The target is glutamyl-tRNA amidotransferase from the Parcubacteria group, or possibly one domain of it.

Target sequence: MSLKENLQSDLKVSLKAGDKIKTGVLRFVLSEVQNKEKEKQGQGKPPELVDEEVSQVIQKEFKKRREAIRLFKTGGREDLVASEEAELAIIEAYIPKQLDQDEIRAVIDKLVSRGFADFNSLMKEAMKEMKGKADGKLVTELVKERTNA

Starting binder sequence: MSEEREEVLREIERFLKEVKAIFLRHGNGDPEEVEKFIELFEEYRSDKRVLISMLRALARFVAGNLDDEEEKEEVVKPIAKLIEKLEELAEEE

The two are predicted to dock like this:
Amino acid sequence: MSLKENLQSDLKVSLKAGDKIKTGVLRFVLSEVQNKEKEKQGQGKPPELVDEEVSQVIQKEFKKRREAIRLFKTGGREDLVASEEAELAIIEAYIPKQLDQDEIRAVIDKLVSRGFADFNSLMKEAMKEMKGKADGKLVTELVKERTNA
Amino acid sequence: MSEEREEVLREIERFLKEVKAIFLRHGNGDPEEVEKFIELFEEYRSDKRVLISMLRALARFVAGNLDDEEEKEEVVKPIAKLIEKLEELAEEE
Repeated sequence: MSLKENLQSDLKVSLKAGDKIKTGVLRFVLSEVQNKEKEKQGQGKPPELVDEEVSQVIQKEFKKRREAIRLFKTGGREDLVASEEAELAIIEAYIPKQLDQDEIRAVIDKLVSRGFADFNSLMKEAMKEMKGKADGKLVTELVKERTNA
Repeated sequence: MSEEREEVLREIERFLKEVKAIFLRHGNGDPEEVEKFIELFEEYRSDKRVLISMLRALARFVAGNLDDEEEKEEVVKPIAKLIEKLEELAEEE
């Protein structure tokens, strides 16, 4: 089941369960997916989003909401912050688990064993292998560490 | 409709126009998206819970589409205050 289909299925479940908060969050996320599909169609591309593209939409929304929470904290409204954090937690459930340092090192070590041992070739393959699953800055730092660049 | 409620609604309306003006000058987002918030406000003026949801969505939009930190804070702080004012209003009945 694709990520978009999972969101659609969970929306139907949350609606039938009367979970108004989750229903509202999922409707918003799916509307943002639809907006991205329209954008692609206007560019002459196939409009259907693959899972990586749906994940990017979700991650962008997560970042926007996290930034809004930070800004609300400067205003001292803890109840508003709590409401926003509850919705953020729902969105976070759809973000793929990010690889930690040890997991990134393990991927890098495997790539080195396959012959990608210089900085440029290792970095290219590492970013390709871990796209969407790891912080690019952290990957860069660990590739530098492994190659002593 | 109470005089207090009408003052809050007028304040929201003025604020939305100010946000649109900010985005016309130097927002990354399209000011037409701010117009959608204005249209939503006009349609749901009598439903404070919808207006609170709208203002929360506006804060996310601002956070994602203005680059300048001081501008973000200057727009988001009034949003939080408007939500507070709406929450303090008595229900319509």

Every structure and outcome here is a computed prediction, and none rests on a binding measurement.

## Candidate 1

Problem: The binder's Arg60 forms salt bridges with the target's Glu84 and Glu87 and lies against the like-charged Arg65. Its Gly64 grazes the target's Lys64, and its Val76 rests on Leu71 and Phe72. Does swapping arginine 60 to glutamine, glycine 64 to tryptophan and valine 76 to tryptophan improve predicted binding?

Solution: No, it is a large predicted regression, and the starting binder remains the working design. No reliable complex emerges. Lost charge pairing or crowding by the tryptophans could be responsible.

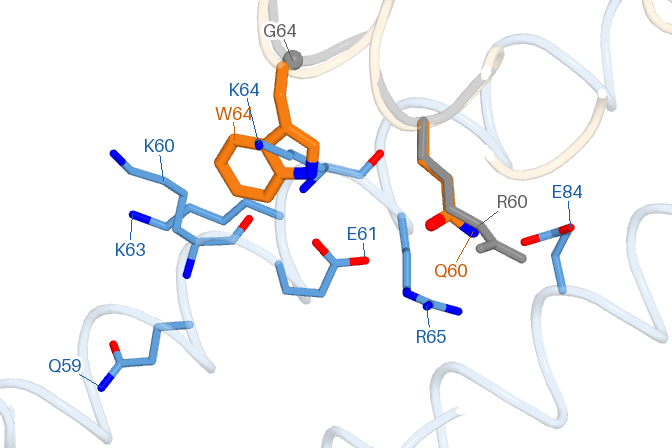
Arginine 60 to glutamine and glycine 64 to tryptophan, overlaid on the earlier pose near the target's Lys64, Arg65 and Glu84, with old side chains gray, new ones orange and target residues blue. Only one of the repeated predictions is pictured each time, with dashes for its possible hydrogen bonds; a bond that most other predictions lack is treated as absent in the text.

## Candidate 2

Problem: The binder's Glu84, in helix 4, only brushes the target's Arg77. What does glutamate 84 to glycine do to predicted affinity?

Solution: It raises it, and this becomes the working design. Gly84 also just brushes Arg77, so the contacts do not explain the predicted gain.

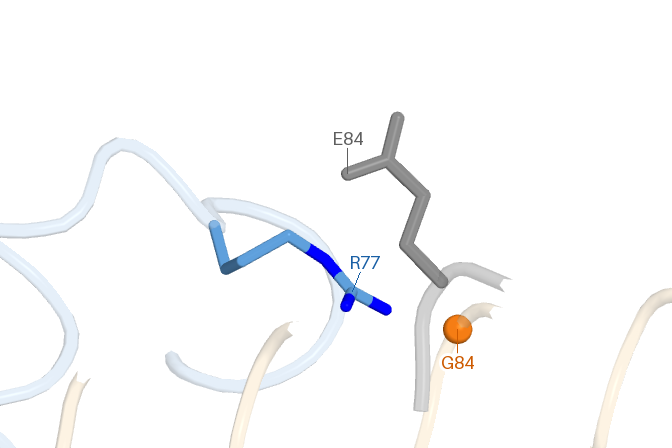
Glutamate 84 to glycine, beside the target's Arg77.

## Candidate 3

Problem: The binder's Arg56 pairs with the target's Glu84 and Glu87, its Ala63 sits against Glu67 and Ala68, and its Val76 against Leu71 and Phe72. Is predicted binding lower or higher after arginine 56 to lysine, alanine 63 to leucine and valine 76 to histidine?

Solution: Much lower, and the swaps are dropped. The binder finds no convincing placement. Lysine keeps the charge, so suspicion falls on the bulkier leucine or on polar histidine meeting a hydrophobic patch, though neither is tested alone.

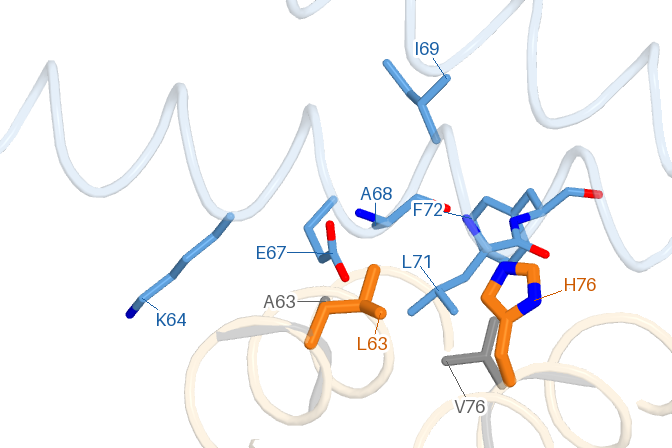
Alanine 63 to leucine and valine 76 to histidine, overlaid on the earlier pose by the target's Glu67, Ala68, Leu71 and Phe72.

## Candidate 4

Problem: From helix 3, the binder's Arg56 makes salt bridges to the target's Glu84 and Glu87. Say what arginine 56 to leucine does to the modelled interaction.

Solution: It loosens it, so arginine stays. Leu56 leans on the target's Phe72, but that hydrophobic contact apparently cannot repay the loss of a positive charge beside the glutamates.

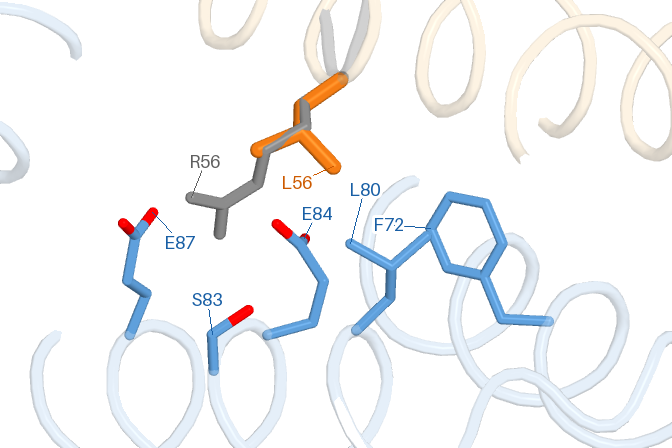
Arginine 56 to leucine, with the target's Phe72, Glu84 and Glu87.

## Candidate 5

Problem: The binder's Arg56 reaches the target's Glu84 and Glu87, its Ala63 meets Glu67 and Ala68, and its Val76 meets Leu71 and Phe72. Do arginine 56 to histidine, alanine 63 to leucine and valine 76 to isoleucine improve predicted binding?

Solution: No, predicted binding falls sharply, and the working design stands. The complex cannot be modelled with confidence. Histidine, short and mostly neutral, is probably a poor substitute for arginine, and the larger side chains at 63 and 76 may not fit.

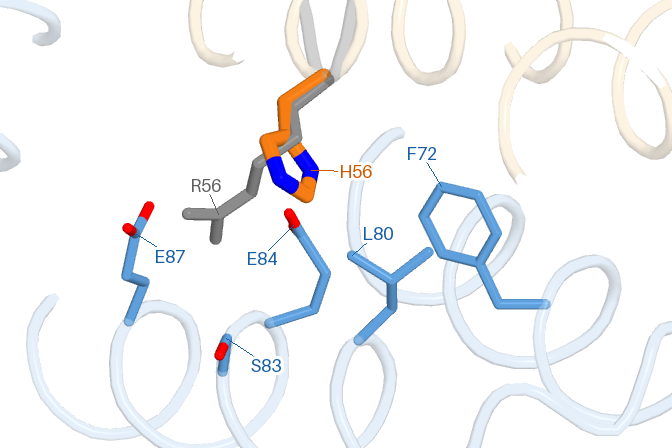
Arginine 56 to histidine, overlaid on the earlier pose near the target's Phe72, Glu84 and Glu87.

## Candidate 6

Problem: The binder's Lys81, in helix 4, has no lasting contact with the target. What does lysine 81 to arginine do to predicted affinity?

Solution: It leaves it about where it was, and lysine is retained. Arg81 just reaches the target's Arg77. Exchanging one positive side chain for another at the margin seems to matter little.

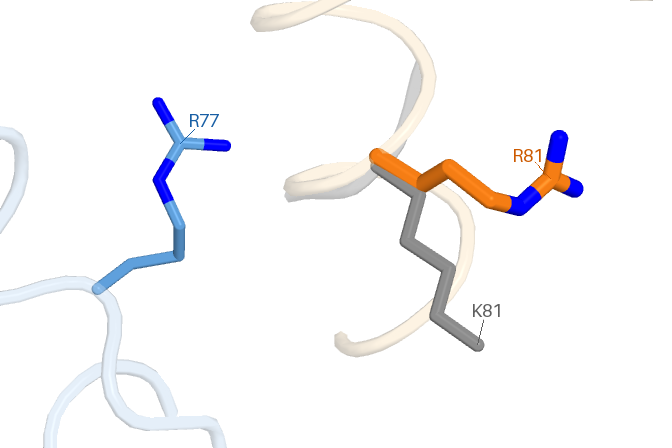
Lysine 81 to arginine, near the target's Arg77.

## Candidate 7

Problem: The binder's Lys77 lightly touches the target's Thr74. Is predicted binding lower or higher after lysine 77 to threonine?

Solution: Neither; it is essentially the same, and the swap is not kept. The shorter threonine loses that touch, which was presumably worth little.

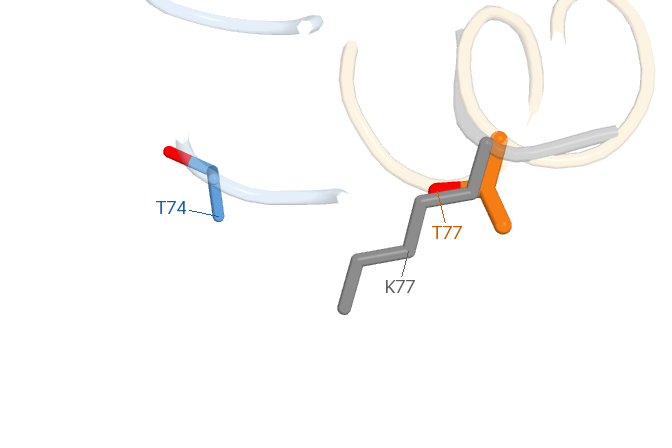
Lysine 77 to threonine, near the target's Thr74.

## Candidate 8

Problem: The binder's Arg56 pairs with the target's Glu84 and Glu87, and its Glu69 with Arg70, close to the like-charged Glu67. Its Ala80 lies on the target's Phe72 and makes a backbone hydrogen bond to Arg77. Say what arginine 56 to tyrosine, glutamate 69 to methionine and alanine 80 to aspartate do to the modelled interaction.

Solution: They loosen it greatly and are discarded. No dependable pose remains. Together they remove salt-bridge partners and put a carboxylate against an aromatic ring, and any of these changes might be costly.

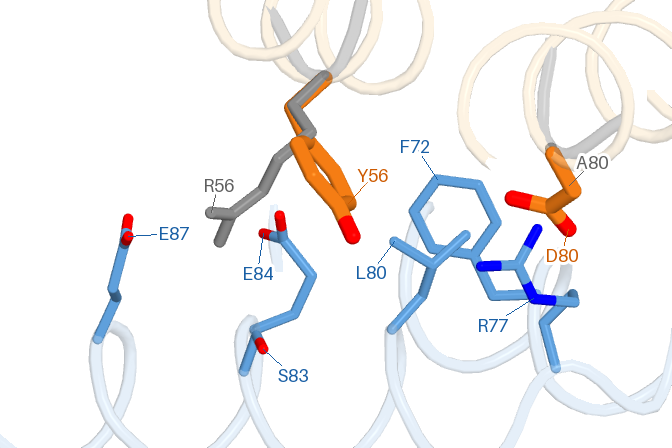
Arginine 56 to tyrosine and alanine 80 to aspartate, overlaid on the earlier pose with the target's Phe72, Arg77, Glu84 and Glu87.

## Candidate 9

Problem: The binder's Arg56 still bridges to the target's Glu84 and Glu87. Does arginine 56 to methionine improve predicted binding?

Solution: No, it is a predicted regression, and arginine stays. Flexible Met56 settles against the target's Phe72, Leu80 and Glu84 but offers no charge. As with leucine, packing seems to be worth less here than salt bridges.

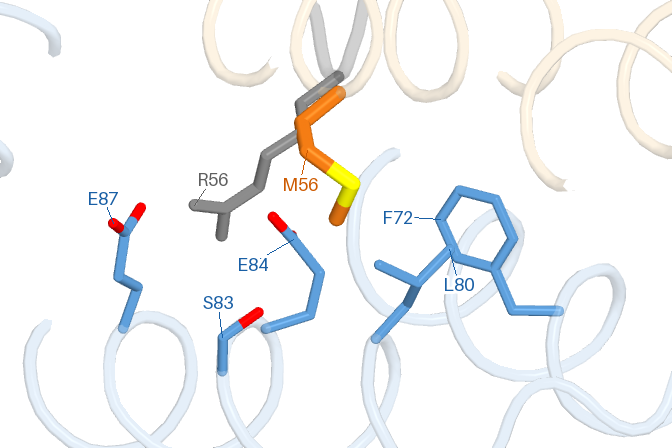
Arginine 56 to methionine, among the target's Phe72, Leu80, Glu84 and Glu87.

## Candidate 10

Problem: The binder's Lys72 pairs with the target's Glu67 and lies along Leu71. Its Gly84 grazes the target's Arg77, and its Glu87 forms a salt bridge with that arginine, near the like-charged Asp79. What do lysine 72 to isoleucine, glycine 84 to aspartate and glutamate 87 to aspartate do to predicted affinity?

Solution: They reduce it steeply, and none is kept. The binder adopts a different pose, with Ile72 against the target's Arg27 and neither aspartate in steady contact. Losing salt bridges at both ends of helix 4 may be what lets it move.

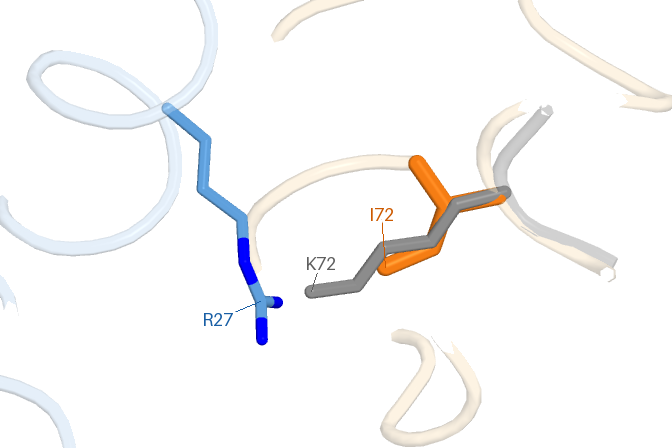
Lysine 72 to isoleucine by the target's Arg27, with the old binder overlaid on the new pose.

## Candidate 11

Problem: The binder's Ala59, in helix 3, sits against the target's Phe72. Is predicted binding lower or higher after alanine 59 to phenylalanine?

Solution: Far lower, so alanine remains. This swap alone leaves no trustworthy pose. If a methyl group already reaches the target's ring, there is probably no room for another ring between the helices.

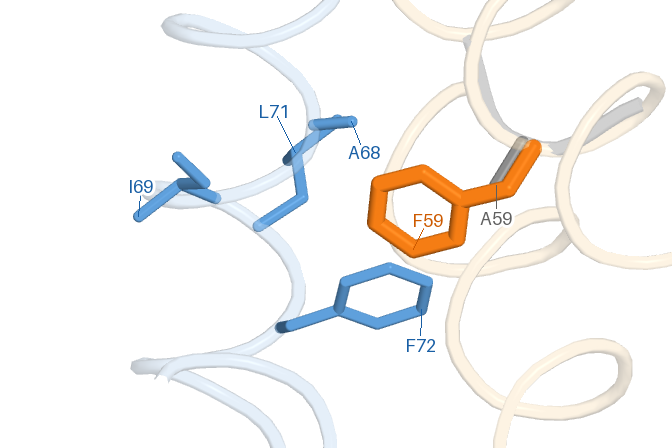
Alanine 59 to phenylalanine, overlaid on the earlier pose by the target's Ala68, Leu71 and Phe72.

## Candidate 12

Problem: The binder's Ala63 touches the target's Glu67 and Ala68. Its Glu69 pairs with the target's Arg70 near Glu67, while its Lys72 pairs with Glu67 and rests on Leu71. Say what alanine 63 to leucine, glutamate 69 to lysine and lysine 72 to glutamate do to the modelled interaction.

Solution: They loosen it severely, and the working design is unchanged. The binder has no clear placement. Reversing the charges preserves their sum but would face each former salt-bridge partner with its own charge. Leu63 may also contribute, as every candidate carrying it has fared badly.

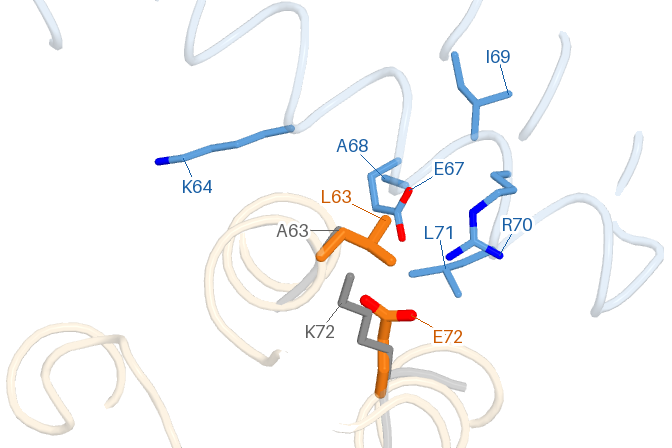
Alanine 63 to leucine and lysine 72 to glutamate, overlaid on the earlier pose near the target's Glu67, Ala68, Arg70 and Leu71.

## Candidate 13

Problem: The binder's Arg56 pairs with the target's Glu84 and Glu87, its Lys72 contacts Glu67 and Leu71, and its Glu73 skims Leu71. Do arginine 56 to leucine, lysine 72 to arginine and glutamate 73 to leucine improve predicted binding?

Solution: No, the predicted regression is large, and the set is dropped. Leu56 again trades salt bridges for the target's Phe72. Arg72 keeps the Glu67 bridge and Leu71 contact but comes near the target's positive Arg70, and Leu73 lies on Leu71 and Thr74. Leu56 was harmful alone, but the contacts do not clearly account for the deeper fall.

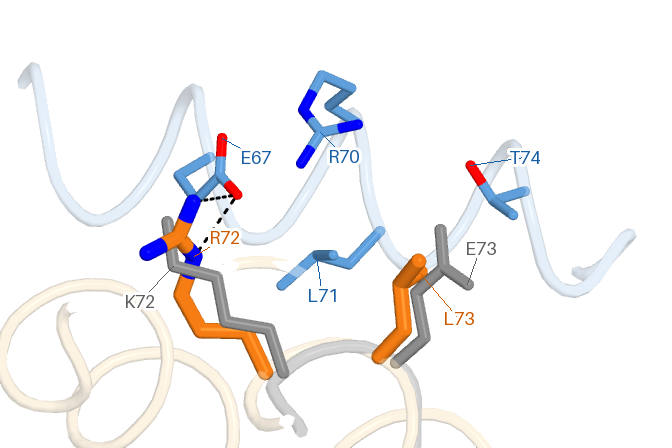
Lysine 72 to arginine and glutamate 73 to leucine, with the target's Glu67, Arg70, Leu71 and Thr74.

## Candidate 14

Problem: The binder's Lys72 offers its charged tip to the target's Glu67 and its hydrocarbon stem to Leu71. What does lysine 72 to leucine do to predicted affinity?

Solution: It reduces it drastically, so lysine stays. No credible complex is found. Leucine could supply hydrophobic contact but not the salt bridge, which suggests that the charge helps anchor helix 4.

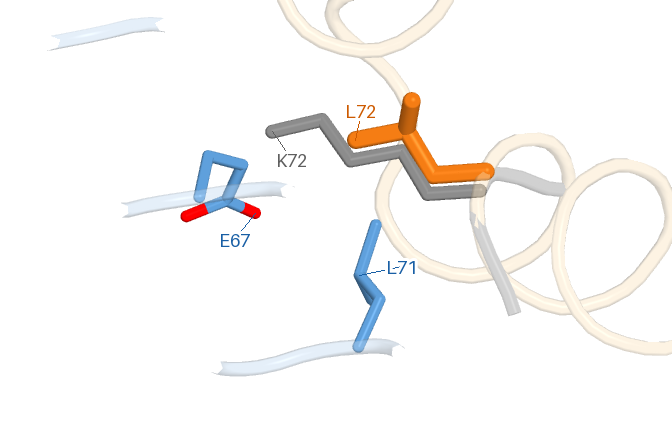
Lysine 72 to leucine, beside the target's Glu67 and Leu71.

## Candidate 15

Problem: The binder's Ala57 makes no regular target contact, and its Glu73 skims the target's Leu71. Its Arg60 pairs with the target's Glu84 and Glu87 while pressing on the positive Arg65. Is predicted binding lower or higher after alanine 57 to glutamine, arginine 60 to tryptophan and glutamate 73 to leucine?

Solution: Higher, and all three swaps enter the working design. Gln57 reaches the target's Phe28. Trp60 lies against Phe28, Arg65 and Glu84 and hydrogen bonds to that glutamate, while Leu73 covers Leu71 and Thr74. Broader packing and relief of repulsion at position 60 plausibly outweigh the lost salt bridges, although the binder's Arg56 now sits near Arg65. The credit cannot be divided among the swaps.

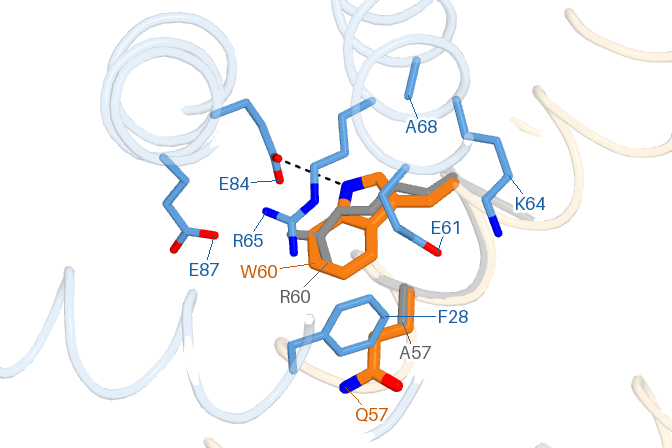
Arginine 60 to tryptophan and alanine 57 to glutamine, with the target's Phe28, Arg65 and Glu84.

## Candidate 16

Problem: Neither the binder's Asp30, in a loop, nor its Leu40, in helix 2, keeps contact with the target. Say what aspartate 30 to leucine and leucine 40 to lysine do to the modelled interaction.

Solution: They tighten it, and both join the working design. Neither new residue steadily touches the target, so contacts give no explanation. An effect on the binder's fold or overall charge is possible.

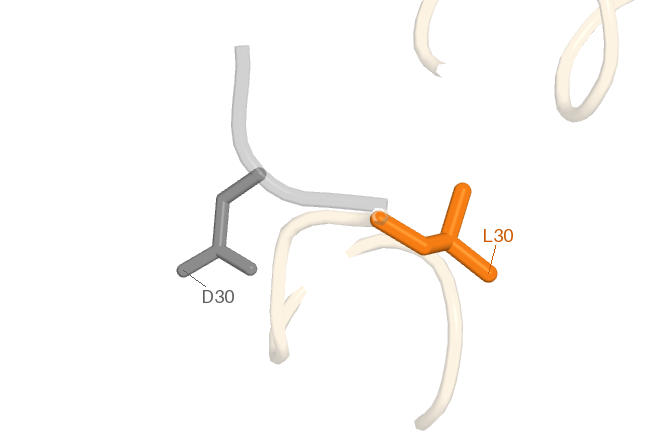
Aspartate 30 to leucine, with the old binder overlaid on the new pose and no target residue close enough to draw.

## Candidate 17

Problem: The binder's Glu92, in the loop at its C-terminal end, has no steady partner on the target. Does glutamate 92 to alanine improve predicted binding?

Solution: No; predicted binding is neither better nor worse, and glutamate stays. Ala92 is also out of contact, probably too remote to matter.

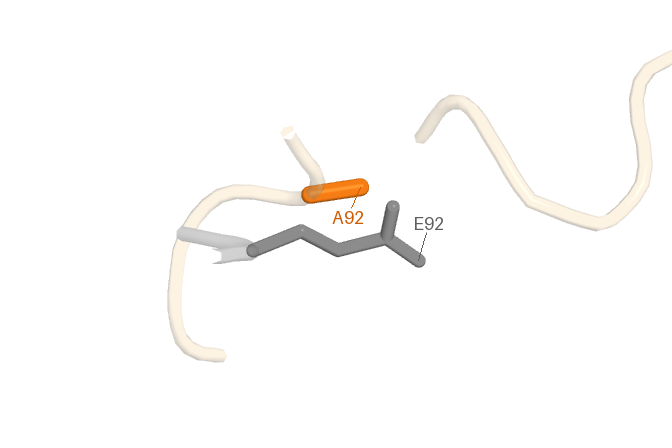
Glutamate 92 to alanine, with no target residue near enough to show.

## Candidate 18

Problem: The binder's Glu69 pairs with the target's Arg70 near Glu67, and its Leu73 rests on Leu71. Its Ala80 touches the target's Phe72 and makes a backbone hydrogen bond to Arg77. What do glutamate 69 to aspartate, leucine 73 to aspartate and alanine 80 to tyrosine do to predicted affinity?

Solution: They reduce it greatly and are not kept. Asp69 loses the salt bridge yet stays near the target's negative Glu67, and Asp73 only grazes Leu71 and Thr74. Tyr80 meets Phe72 and Leu80, but the backbone hydrogen bond disappears, as does the contact of the binder's Ile79 with Phe72. The aspartates may be too short and the tyrosine may wedge the helix away.

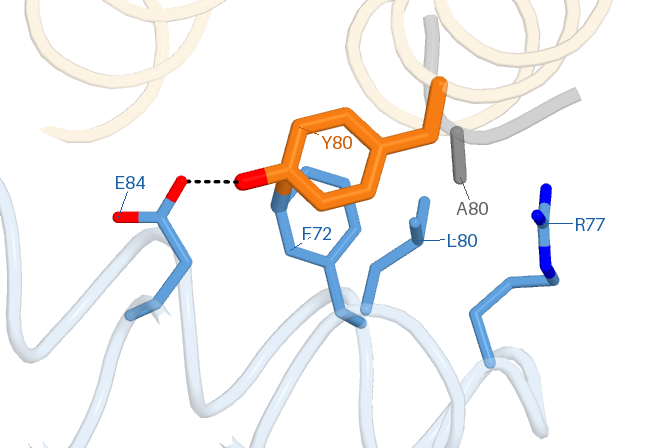
Alanine 80 to tyrosine, among the target's Phe72, Arg77, Leu80 and Glu84.

## What the target wants

The best design is candidate 16, which also carries the swaps of candidates 2 and 15. It has a confidently modelled interface and is predicted to bind far better than the start.

Final binder sequence: MSEEREEVLREIERFLKEVKAIFLRHGNGLPEEVEKFIEKFEEYRSDKRVLISMLRQLAWFVAGNLDDEEEKLEVVKPIAKLIGKLEELAEEE

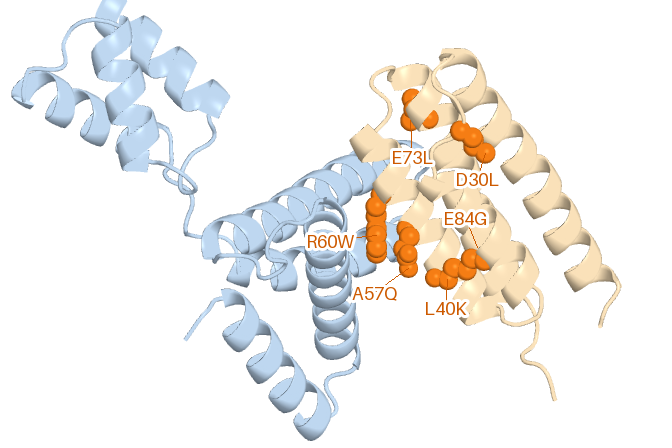
The whole final complex, with the target pale blue, the binder pale orange and the side chains that differ from the start as orange spheres.

The predictions favor a close hydrophobic fit from binder helices 3 and 4. The binder's Ala59, Val76, Ile79 and Ala80 surround the target's Phe72, while Leu73 and Val76 cover Leu71, Ile83 meets Leu80, and Ala63 meets Glu67 and Ala68. Position 59 should stay small. The same appears true of 63, 76 and 80, although these were enlarged only alongside other swaps.

Around this patch, the predictions favor matched charges. The best supported are the binder's Arg56, facing the target's Glu84 and Glu87, and its Lys72, facing Glu67. Long acidic side chains at binder positions 69 and 87 reach the target's Arg70 and Arg77. Room for a large ring appears at binder position 60, where tryptophan, accompanied by Gln57, extends the interface to the target's Phe28.

The binder's Gly84, and Leu30 with Lys40, are favored for reasons the contacts do not reveal, while the swaps tried at 77, 81 and 92 make little difference. The predictions argue against trading the charge at 56 or 72 for hydrophobic contact, and against forcing bulk into the snug fit around the target's Phe72.